# Design review: an antibody Fv against CHAB381_0216

The surface covered by this antibody Fv comprises a helix, neighbouring strands and loops, and the C-terminal tail of the UPF0102 protein CHAB381_0216 from Campylobacter hominis. All structures and binding outcomes here are computed predictions, with no experimental measurement behind them.

Target sequence: MGLKEYKFGFESENIAVKFLKSHGYEILERNFHSRFGEIDIIAKKDEILHFIEVKATSKNYETAYRITSYKFSKILKTIKFYITKKQNETDFQVDFIGINKEKISFIENISL

Starting Fv: VH: QVQLQESGPGLVAPSQSLSITCTVSGFSLTRYHVNWVRQPPGKGLEWLGMIHHSGTTAYNSALKSRLSISKDNSKSQVFLKMNSLHTDDTARYYCARYSNYANNYWGQGTTVTVSS VL: DIVLTQSPASLSASVGETVTITCRASGNVGILLAWYQQKQGKSPQLLVYYTDLLKDGVPSRFSGSGSGTQYSLKINSLQPDDFGSYYCQHSFQLPLTFGGGTKLEIK

Computed backbone of the complex, before any changes:
């Protein structure tokens, strides 16, 4: 990863964190890793855990993620690891934040 | 407290339509999916369909042509409609909140009997 | 559609015994398998989600396991309150489907 690509990805995640905080979310973790994969942001609001993916474009993700598939398998295993490790029994959902220049698209509960 | 409660007609004639209302409390329909499930007397559970929190729907393939699910977020109500009823549609009908890839809260169900 | 086949269809057991109910999927459902308990005349209740995570309030004598296409629900030290029907259900893809059920009766 070059410096320009690293700075771009880091800035997008910072924008997403600021958006979430301004909407009442508590940021619990950033870049949470397991042997199965990674979660960009883990946040909490209204006693619900939010496992959030951040990307520069969001337009095609809503339909694909509504139909649970192999594409989510690594994310789902990482979520299970987090829940088990933290002994966290809170309800959860998977969300998506797309960042396109100044526009933020927040799509809640894109998993089944 | 999360609660769901179904309200339906009880007895309906064949060829008519069934309408059931699921009234929910303790959670918002803008954040959770809701499933409809039925159980004929003495038999197992059958998934009928889901309404996603966004309002999009999915249906059991065998029943798709006869089913319609809708909701009113402001009234905390989810609606199931089934057309062209047969006696085989006699069952207990449930709504359930769908979260964490499971139906984690269920209504008590309402019995619908399809008979002349 | 993914078909879930439960076995056995019915089972008689005594209080204090350990029982295992199985659920076989016609295709890979990963970790997205749930188990429900339904007592006579009552609504189903969630026991296990995500293959092996217990819903809050479910006794630890219940346990789920499995992967791919083979899944099990185990009940250690069976209690009188455990008699009823048990259903598996997958959330891997639409349509969602249930297993045919297993009726657990007191011997």
């Amino acid at each position: 990863m070059g410096l320009k690509e690293y700075k771009f990805g880091f800035e997008s995640e910072n924008i997403a964190v600021k958006f979430l905080k301004s909407h009442g979310y508590e940021i619990l973790e950033r870049n949470f890793h397991s042997r199965f994969g990674e979660i960009d942001i883990i946040a909490k609001k209204d006693e619900i855990l939010h496992f959030i993916e951040v990307k520069a474009t969001s337009k095609n993700y809503e339909t694909a993620y509504r139909i649970t598939s192999y594409k989510f398998s690594k994310i789902l295993k990482t979520i299970k690891f987090y829940i088990t490790k933290k002994q966290n029994e809170t309800d959860f959902q998977v969300d998506f934040i797309g960042i396109n220049k100044e526009k933020i698209s927040f799509i809640e509960n894109i998993s089944l | 407290q999360v609660q769901l409660q179904e309200s339906g007609p009880g007895l309906v004639a064949p060829s008519q339509s069934l309408s059931i209302t699921c009234t929910v409390s303790g959670f918002s329909l803008t954040r959770y999916h809701v499933n409809w499930v039925r159980q004929p007397p003495g038999k197992g559970l059958e998934w009928l369909g889901m309404i996603h929190h966004s309002g999009t729907t999915a249906y059991n393939s065998a029943l798709k042509s006869r089913l319609s699910i809708s909701k009113d977020n402001s009234k905390s109500q989810v609606f199931l409609k089934m057309n062209s009823l047969h006696t085989d549609d006699t069952a207990r009908y449930y709504c359930a909140r769908y979260s964490n890839y499971a139906n984690n809260y269920w209504g008590q169900g309402t019995t619908v009997t399809v008979s002349s | 559609d993914i078909v879930l086949t439960q076995s056995p269809a019915s089972l008689s057991a005594s209080v204090g015994e350990t029982v295992t109910i199985t659920c076989r999927a016609s295709g890979n459902v990963g970790i997205l398998l749930a188990w429900y308990q339904q007592k006579q005349g009552k609504s189903p209740q969630l026991l296990v989600y995500y293959t092996d995570l217990l819903k809050d309030g479910v006794p630890s004598r219940f346990s789920g396991s499995g992967s791919g296409t083979q899944y099990s629900l185990k009940i250690n030290s069976l209690q009188p309150d455990d008699f009823g029907s048990y259903y598996c259900q997958h959330s891997f893809q639409l349509p969602l489907t249930f297993g045919g059920g297993t009726k657990l009766e007191i011997k």

The prefixes H: and L: mark the binder's heavy and light chains, and unprefixed residues belong to the target. Numbering is sequential along each chain. Each variant is compared with the parent sequence, the best design up to that point.

## 1. L:Y50L

L:Y50L, in CDR-L2, is predicted to improve binding. L:Tyr50 lies against Leu76, Lys80 and Phe92 and hydrogen-bonds to the Leu76 backbone. Leucine keeps the Phe92 contact and bonds to Lys80 through its own backbone, while H:Tyr32 and H:Ser99 pick up Asp91. A smaller hydrophobic side chain may let the Fv settle more comfortably. This variant becomes the parent sequence.

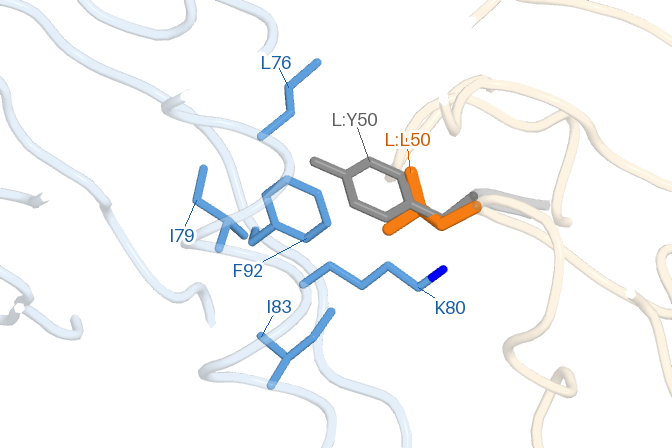
L:Y50L near Leu76, Lys80 and Phe92, with the old side chain gray, the new one orange and target residues blue. These views use one predicted model apiece and draw its polar contacts as dashes; the text follows the consensus of the predictions, so the two can differ.

## 2. L:L53P and L:S91D

Combining L:L53P in CDR-L2 with L:S91D in CDR-L3 leaves predicted affinity about level. Proline holds on to Lys80 but loses Ile83, and L:Asp91 only grazes Leu112, as the serine does. The heavy chain gains hydrogen bonds to the tail's backbone and loses contacts with Asp91, changes that may offset each other. Neither substitution is kept.

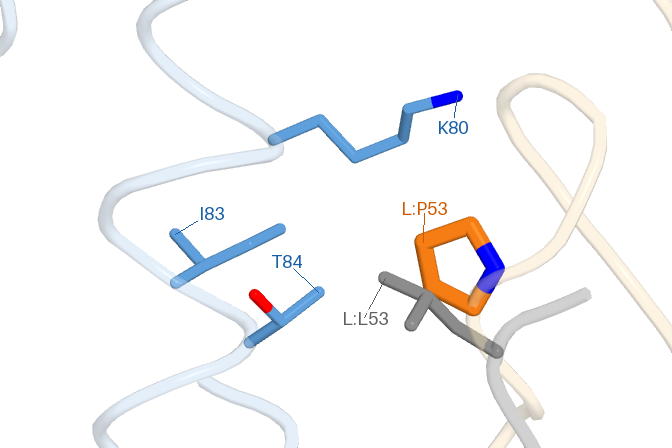
L:L53P beside Lys80, Ile83 and Thr84.

## 3. H:H52R, H:H53Q and L:D56N

With H:H52R and H:H53Q in CDR-H2 and L:D56N in CDR-L2, the modelled interface improves. Where H:His52 merely brushes the tail, arginine reaches Leu112 and hydrogen-bonds to its backbone. H:Gln53 retains the Asn109 contact and adds a bond to the Glu108 backbone. L:Asn56 preserves the contacts with Glu89 while removing a negative charge beside it. Any of these could contribute, and all three enter the parent sequence.

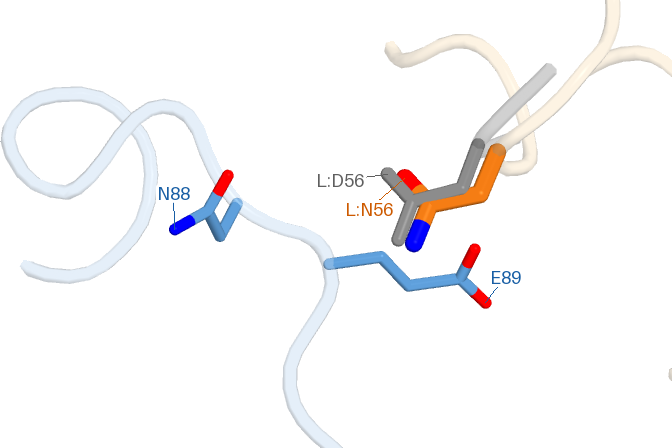
L:D56N next to Asn88 and Glu89.

## 4. L:L50D

Predicted affinity falls with L:L50D in CDR-L2. Aspartate keeps the backbone hydrogen bond to Lys80 but rests on Leu76 instead of Phe92. The Fv shifts, with H:Tyr32 leaving Ile48 and Asp91 for Asn109. Placing a carboxylate against a hydrophobic patch probably carries a cost, and the parent sequence is unchanged.

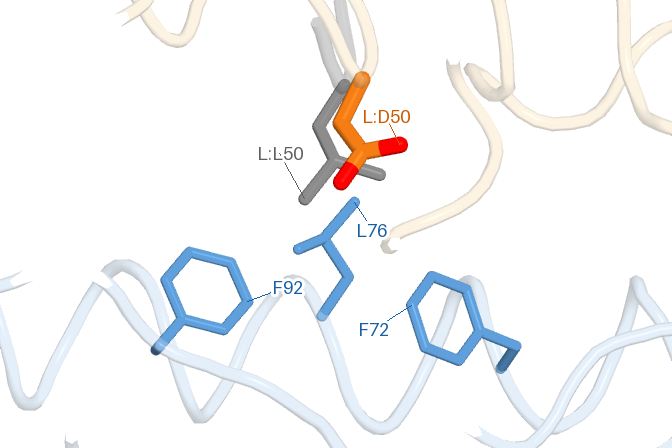
L:L50D with Phe72, Leu76 and Phe92, the old binder overlaid on the new pose.

## 5. H:Y101F and L:L50D

The variant pairing H:Y101F in CDR-H3 with L:L50D ranks far lower. H:Tyr101 touches Phe72, Leu76, Phe92 and Ser111, whereas phenylalanine retains only Phe72 and Ser111. L:Asp50 again trades Phe92 for Leu76, and the pose moves. The drop exceeds that of variant 4, suggesting that the tyrosine hydroxyl matters when L:Asp50 is present. The pair is discarded.

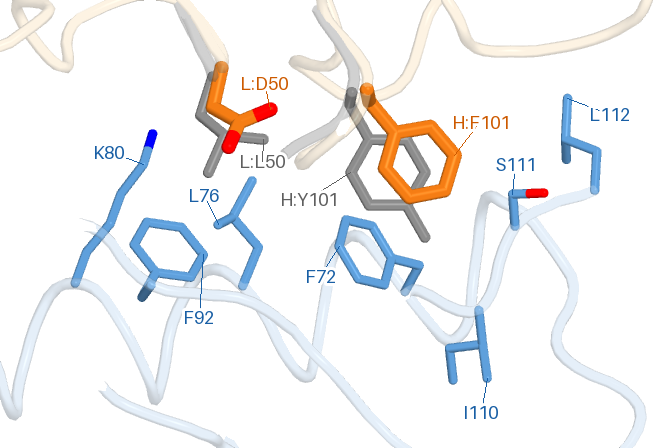
H:Y101F and L:L50D among Phe72, Leu76, Phe92 and Ser111, the old binder overlaid on the new pose.

## 6. H:Q53P, L:I31L and L:N56D

Together, H:Q53P, L:I31L and L:N56D are expected to hurt binding. Proline cannot donate a hydrogen bond, and it loses the glutamine's hold on Glu108 and Asn109. In CDR-L1, L:Leu31 keeps Lys77 but exchanges Leu76 and Lys80 for Ser73. L:Asp56 returns a negative charge to the vicinity of Glu89. Their separate costs are unresolved, and none is retained.

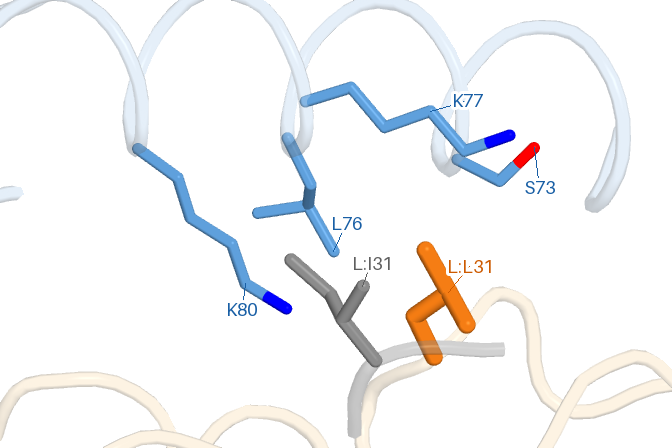
L:I31L alongside Ser73, Leu76, Lys77 and Lys80.

## 7. L:D52L

L:D52L, in CDR-L2, is predicted to impair binding severely. The aspartate forms a salt bridge with Lys80, while leucine can only lean against that lysine. The bond from the L:Leu50 backbone to Lys80 also disappears. Because this substitution stands alone, it strongly suggests that charge pairing anchors this part of the helix. L:Asp52 stays.

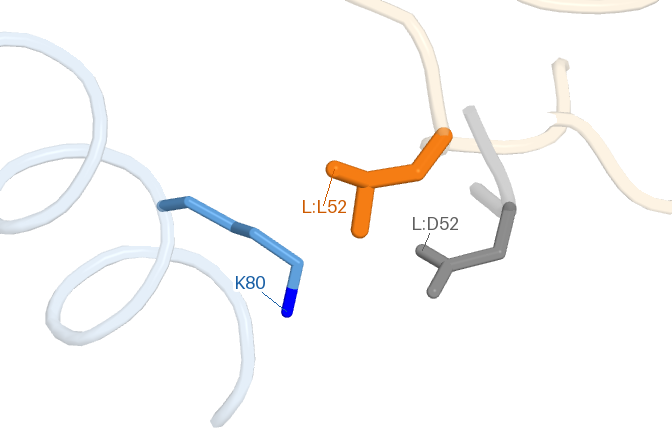
L:D52L facing Lys80.

## 8. H:Y98V and L:L50I

The modelled interface deteriorates with H:Y98V and L:L50I. In CDR-H3, H:Tyr98 rests against Leu112, but the shorter valine finds no lasting partner. L:Ile50 touches Leu76, Lys80 and Phe92, yet lacks the leucine's backbone hydrogen bond to Lys80. Either loss could be responsible, and both substitutions are dropped.

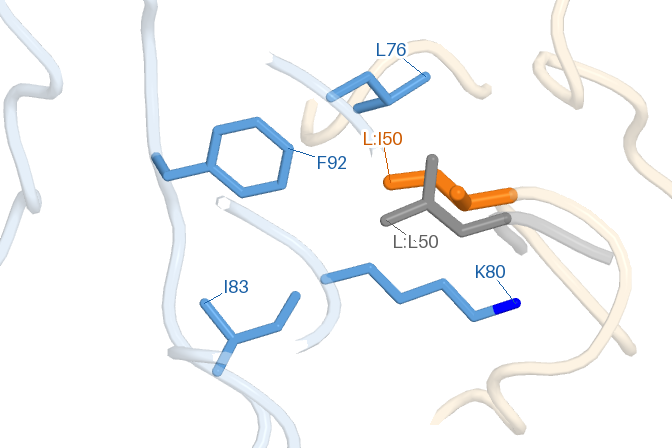
L:L50I near Leu76, Lys80, Ile83 and Phe92.

## 9. L:L50Y

L:L50Y restores the starting residue and ranks lower. Tyrosine keeps the leucine's interactions, adds packing against Leu76, Ile79 and Lys80, and hydrogen-bonds to the Leu76 backbone. These richer contacts do not explain the result, although it agrees with variant 1 in favoring leucine over tyrosine. The parent sequence stands.

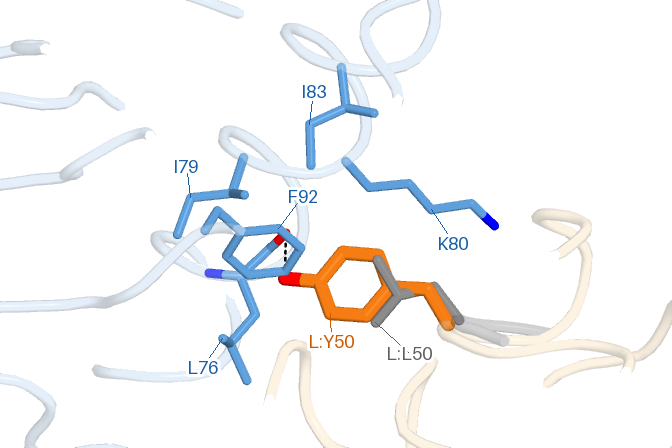
L:L50Y amid Leu76, Ile79, Lys80 and Phe92.

## 10. H:S99Y, L:K55Y and L:L94V

Predicted affinity falls when H:S99Y, L:K55Y and L:L94V are combined. In CDR-H3, the serine's hydrogen bond to Asp91 gives way to tyrosine bonds with Gln93 and the Phe92 backbone, and the Fv repositions. L:Tyr55 loses the lysine's marginal contact with Glu89, and in CDR-L3, L:Val94 scarcely reaches Leu112, which the leucine covers. Looser packing there may contribute, but no substitution is isolated and none is kept.

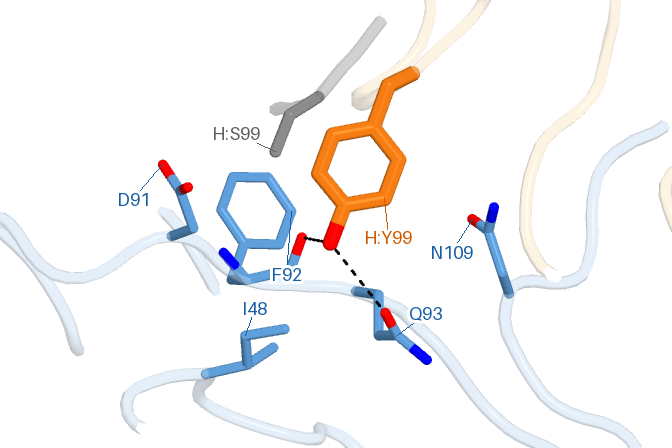
H:S99Y with Asp91, Phe92, Gln93 and Asn109.

## 11. L:F92L

L:F92L, in CDR-L3, makes little difference to predicted binding. The phenylalanine only skims Leu112, and leucine has no persistent target contact. This side chain seems to contribute little in the current pose, and the parent sequence keeps L:Phe92.

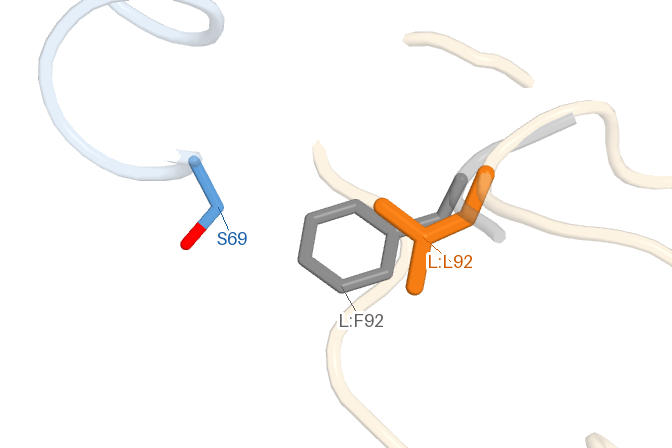
L:F92L near Ser69.

## 12. H:Y101R

With H:Y101R, the design ranks about the same. Arginine keeps Phe72, gives up Leu76, Phe92 and Ser111, and contacts Leu112 in a shifted pose. It also hydrogen-bonds to Ser69 and the Ile67 backbone, so its long, polar side chain may compensate for the missing ring. The substitution is not adopted.

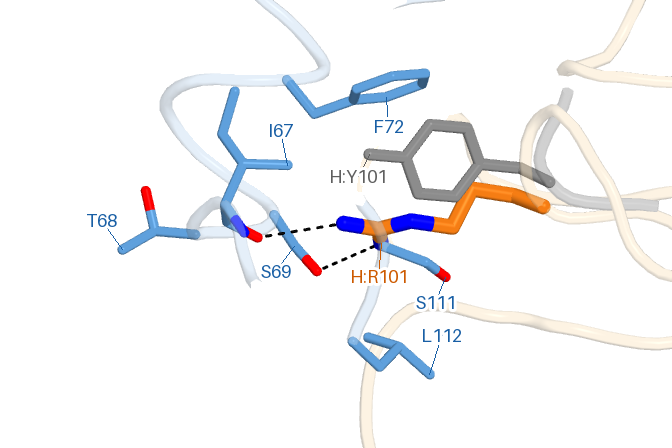
H:Y101R with Ile67, Ser69, Phe72 and Leu112, the old binder overlaid on the new pose.

## 13. L:L50Y and L:N56D

The reversions L:L50Y and L:N56D are predicted to impair binding. L:Tyr50 lies against Leu76 and Phe92 without the backbone bond to Lys80. L:Asp56 loses the asparagine's packing and hydrogen bond with Glu89, leaving like charges close together. The tyrosine alone already ranks lower in variant 9, so any added cost of repulsion is uncertain. Both are set aside.

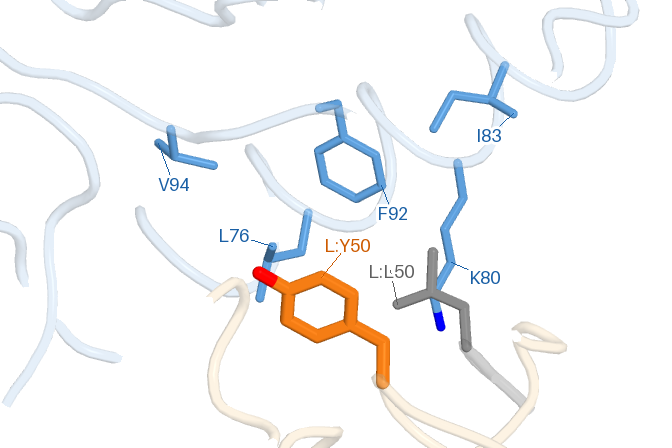
L:L50Y beside Leu76, Lys80, Phe92 and Val94.

## 14. H:Y98K and H:Y101M

Predicted affinity holds roughly steady with H:Y98K and H:Y101M in CDR-H3. Lysine preserves the packing against Leu112 and bonds to its backbone, as H:Arg52 switches its bonding to the Ile110 and Ser111 backbone. Methionine keeps Leu76 and Ser111 but loses Phe72 and Phe92. Long, flexible side chains apparently can stand in for these rings, at least as a pair. The parent sequence remains as it is.

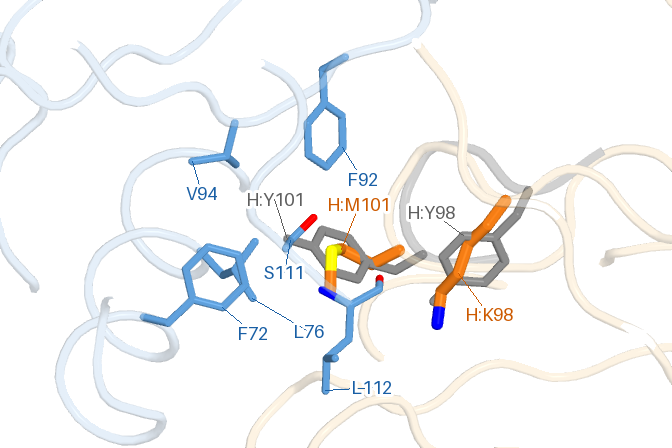
H:Y98K and H:Y101M among Phe72, Leu76, Ser111 and Leu112.

## 15. L:G30D and L:L50D

Predicted affinity rises with L:G30D and L:L50D. In CDR-L1, glycine has no stable target contact, whereas L:Asp30 forms a salt bridge with Lys77 and a hydrogen bond to Ser73. L:Asp50 behaves as in variant 4, moving from Phe92 to Leu76 as the pose shifts. Since L:L50D alone ranks lower, the gain points to L:G30D, probably through its new charge pair. Both substitutions enter the parent sequence.

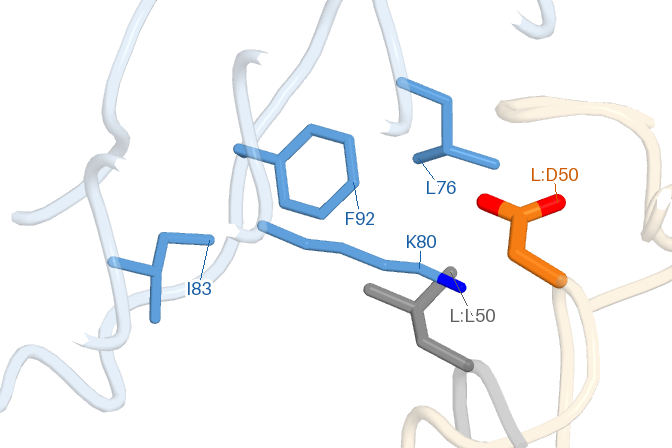
L:L50D with Leu76, Lys80, Ile83 and Phe92, the old binder overlaid on the new pose.

## 16. H:Y101N, L:L32N and L:L94K

The modelled interface deteriorates sharply with H:Y101N, L:L32N and L:L94K. H:Asn101 retains Phe72 but loses Ser111 and Leu112, including a hydrogen bond to the latter's backbone. In CDR-L1, L:Asn32 bonds to Ser73 in place of the leucine's packing across Ser69, Phe72 and Ser73. L:Lys94 all but loses Leu112. The combined loss of packing is a likely cause, and none of the three is kept.

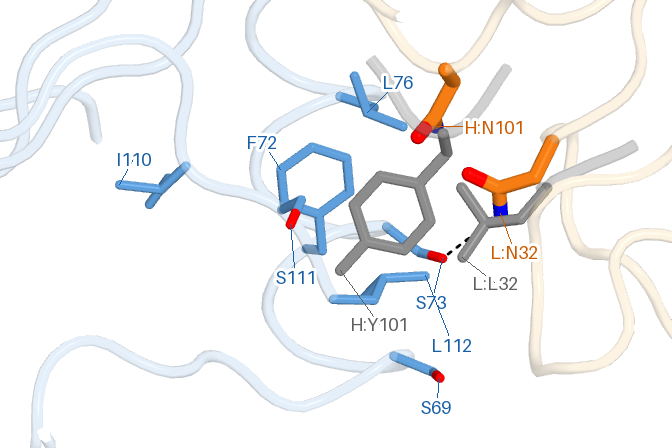
H:Y101N and L:L32N near Ser69, Phe72, Ser73, Ser111 and Leu112.

## The resulting design and the target's preferences

The best design overall is variant 15: VH: QVQLQESGPGLVAPSQSLSITCTVSGFSLTRYHVNWVRQPPGKGLEWLGMIRQSGTTAYNSALKSRLSISKDNSKSQVFLKMNSLHTDDTARYYCARYSNYANNYWGQGTTVTVSS VL: DIVLTQSPASLSASVGETVTITCRASGNVDILLAWYQQKQGKSPQLLVYDTDLLKNGVPSRFSGSGSGTQYSLKINSLQPDDFGSYYCQHSFQLPLTFGGGTKLEIK

It differs from the start by H:H52R, H:H53Q, L:G30D, L:Y50D and L:D56N. It ranks far higher than the starting Fv, and its interface is predicted with confidence.

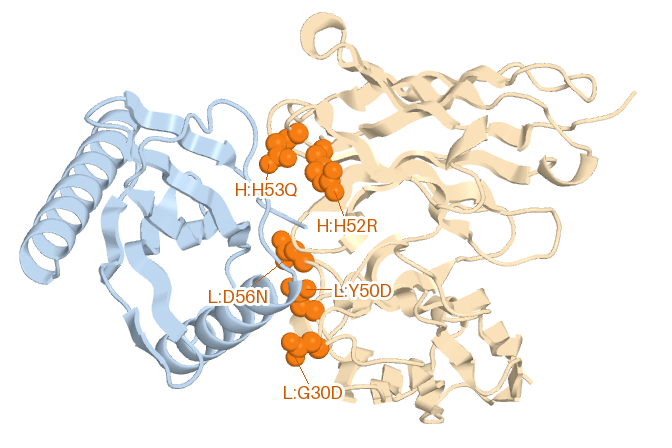
The final complex, with the target pale blue, the binder pale orange and side chains that differ from the start as orange spheres.

The predictions most clearly favor acidic partners for the helix's lysines: L:Asp52 for Lys80 and L:Asp30 for Lys77. Nearby, L:Ile31 and L:Leu32 supply hydrophobic cover for Leu76 and Phe72. In single substitutions, L:Leu50 ranks above both tyrosine and aspartate, so the final L:Asp50 may simply be a passenger. L:Leu50 together with L:Asp30 remains untested.

Along the C-terminal tail, the predictions favor side chains long enough to pack against Leu112 or donate hydrogen bonds to the exposed backbone. H:Arg52, H:Gln53 and L:Leu94 fit that pattern, though their evidence comes from combined substitutions, as does that for neutral L:Asn56 near Glu89. H:Tyr101 bridges helix and tail. Arginine is tolerated there alongside L:Leu50, as is methionine paired with H:Lys98, but phenylalanine appears costly alongside L:Asp50.

The changes expected to hurt most are replacing the Lys80 salt bridge with a hydrophobic contact, removing the H:Tyr101 hydroxyl when L:Asp50 is present, and exchanging the packing residues H:Tyr101, L:Leu32 and L:Leu94 for more polar ones all at once.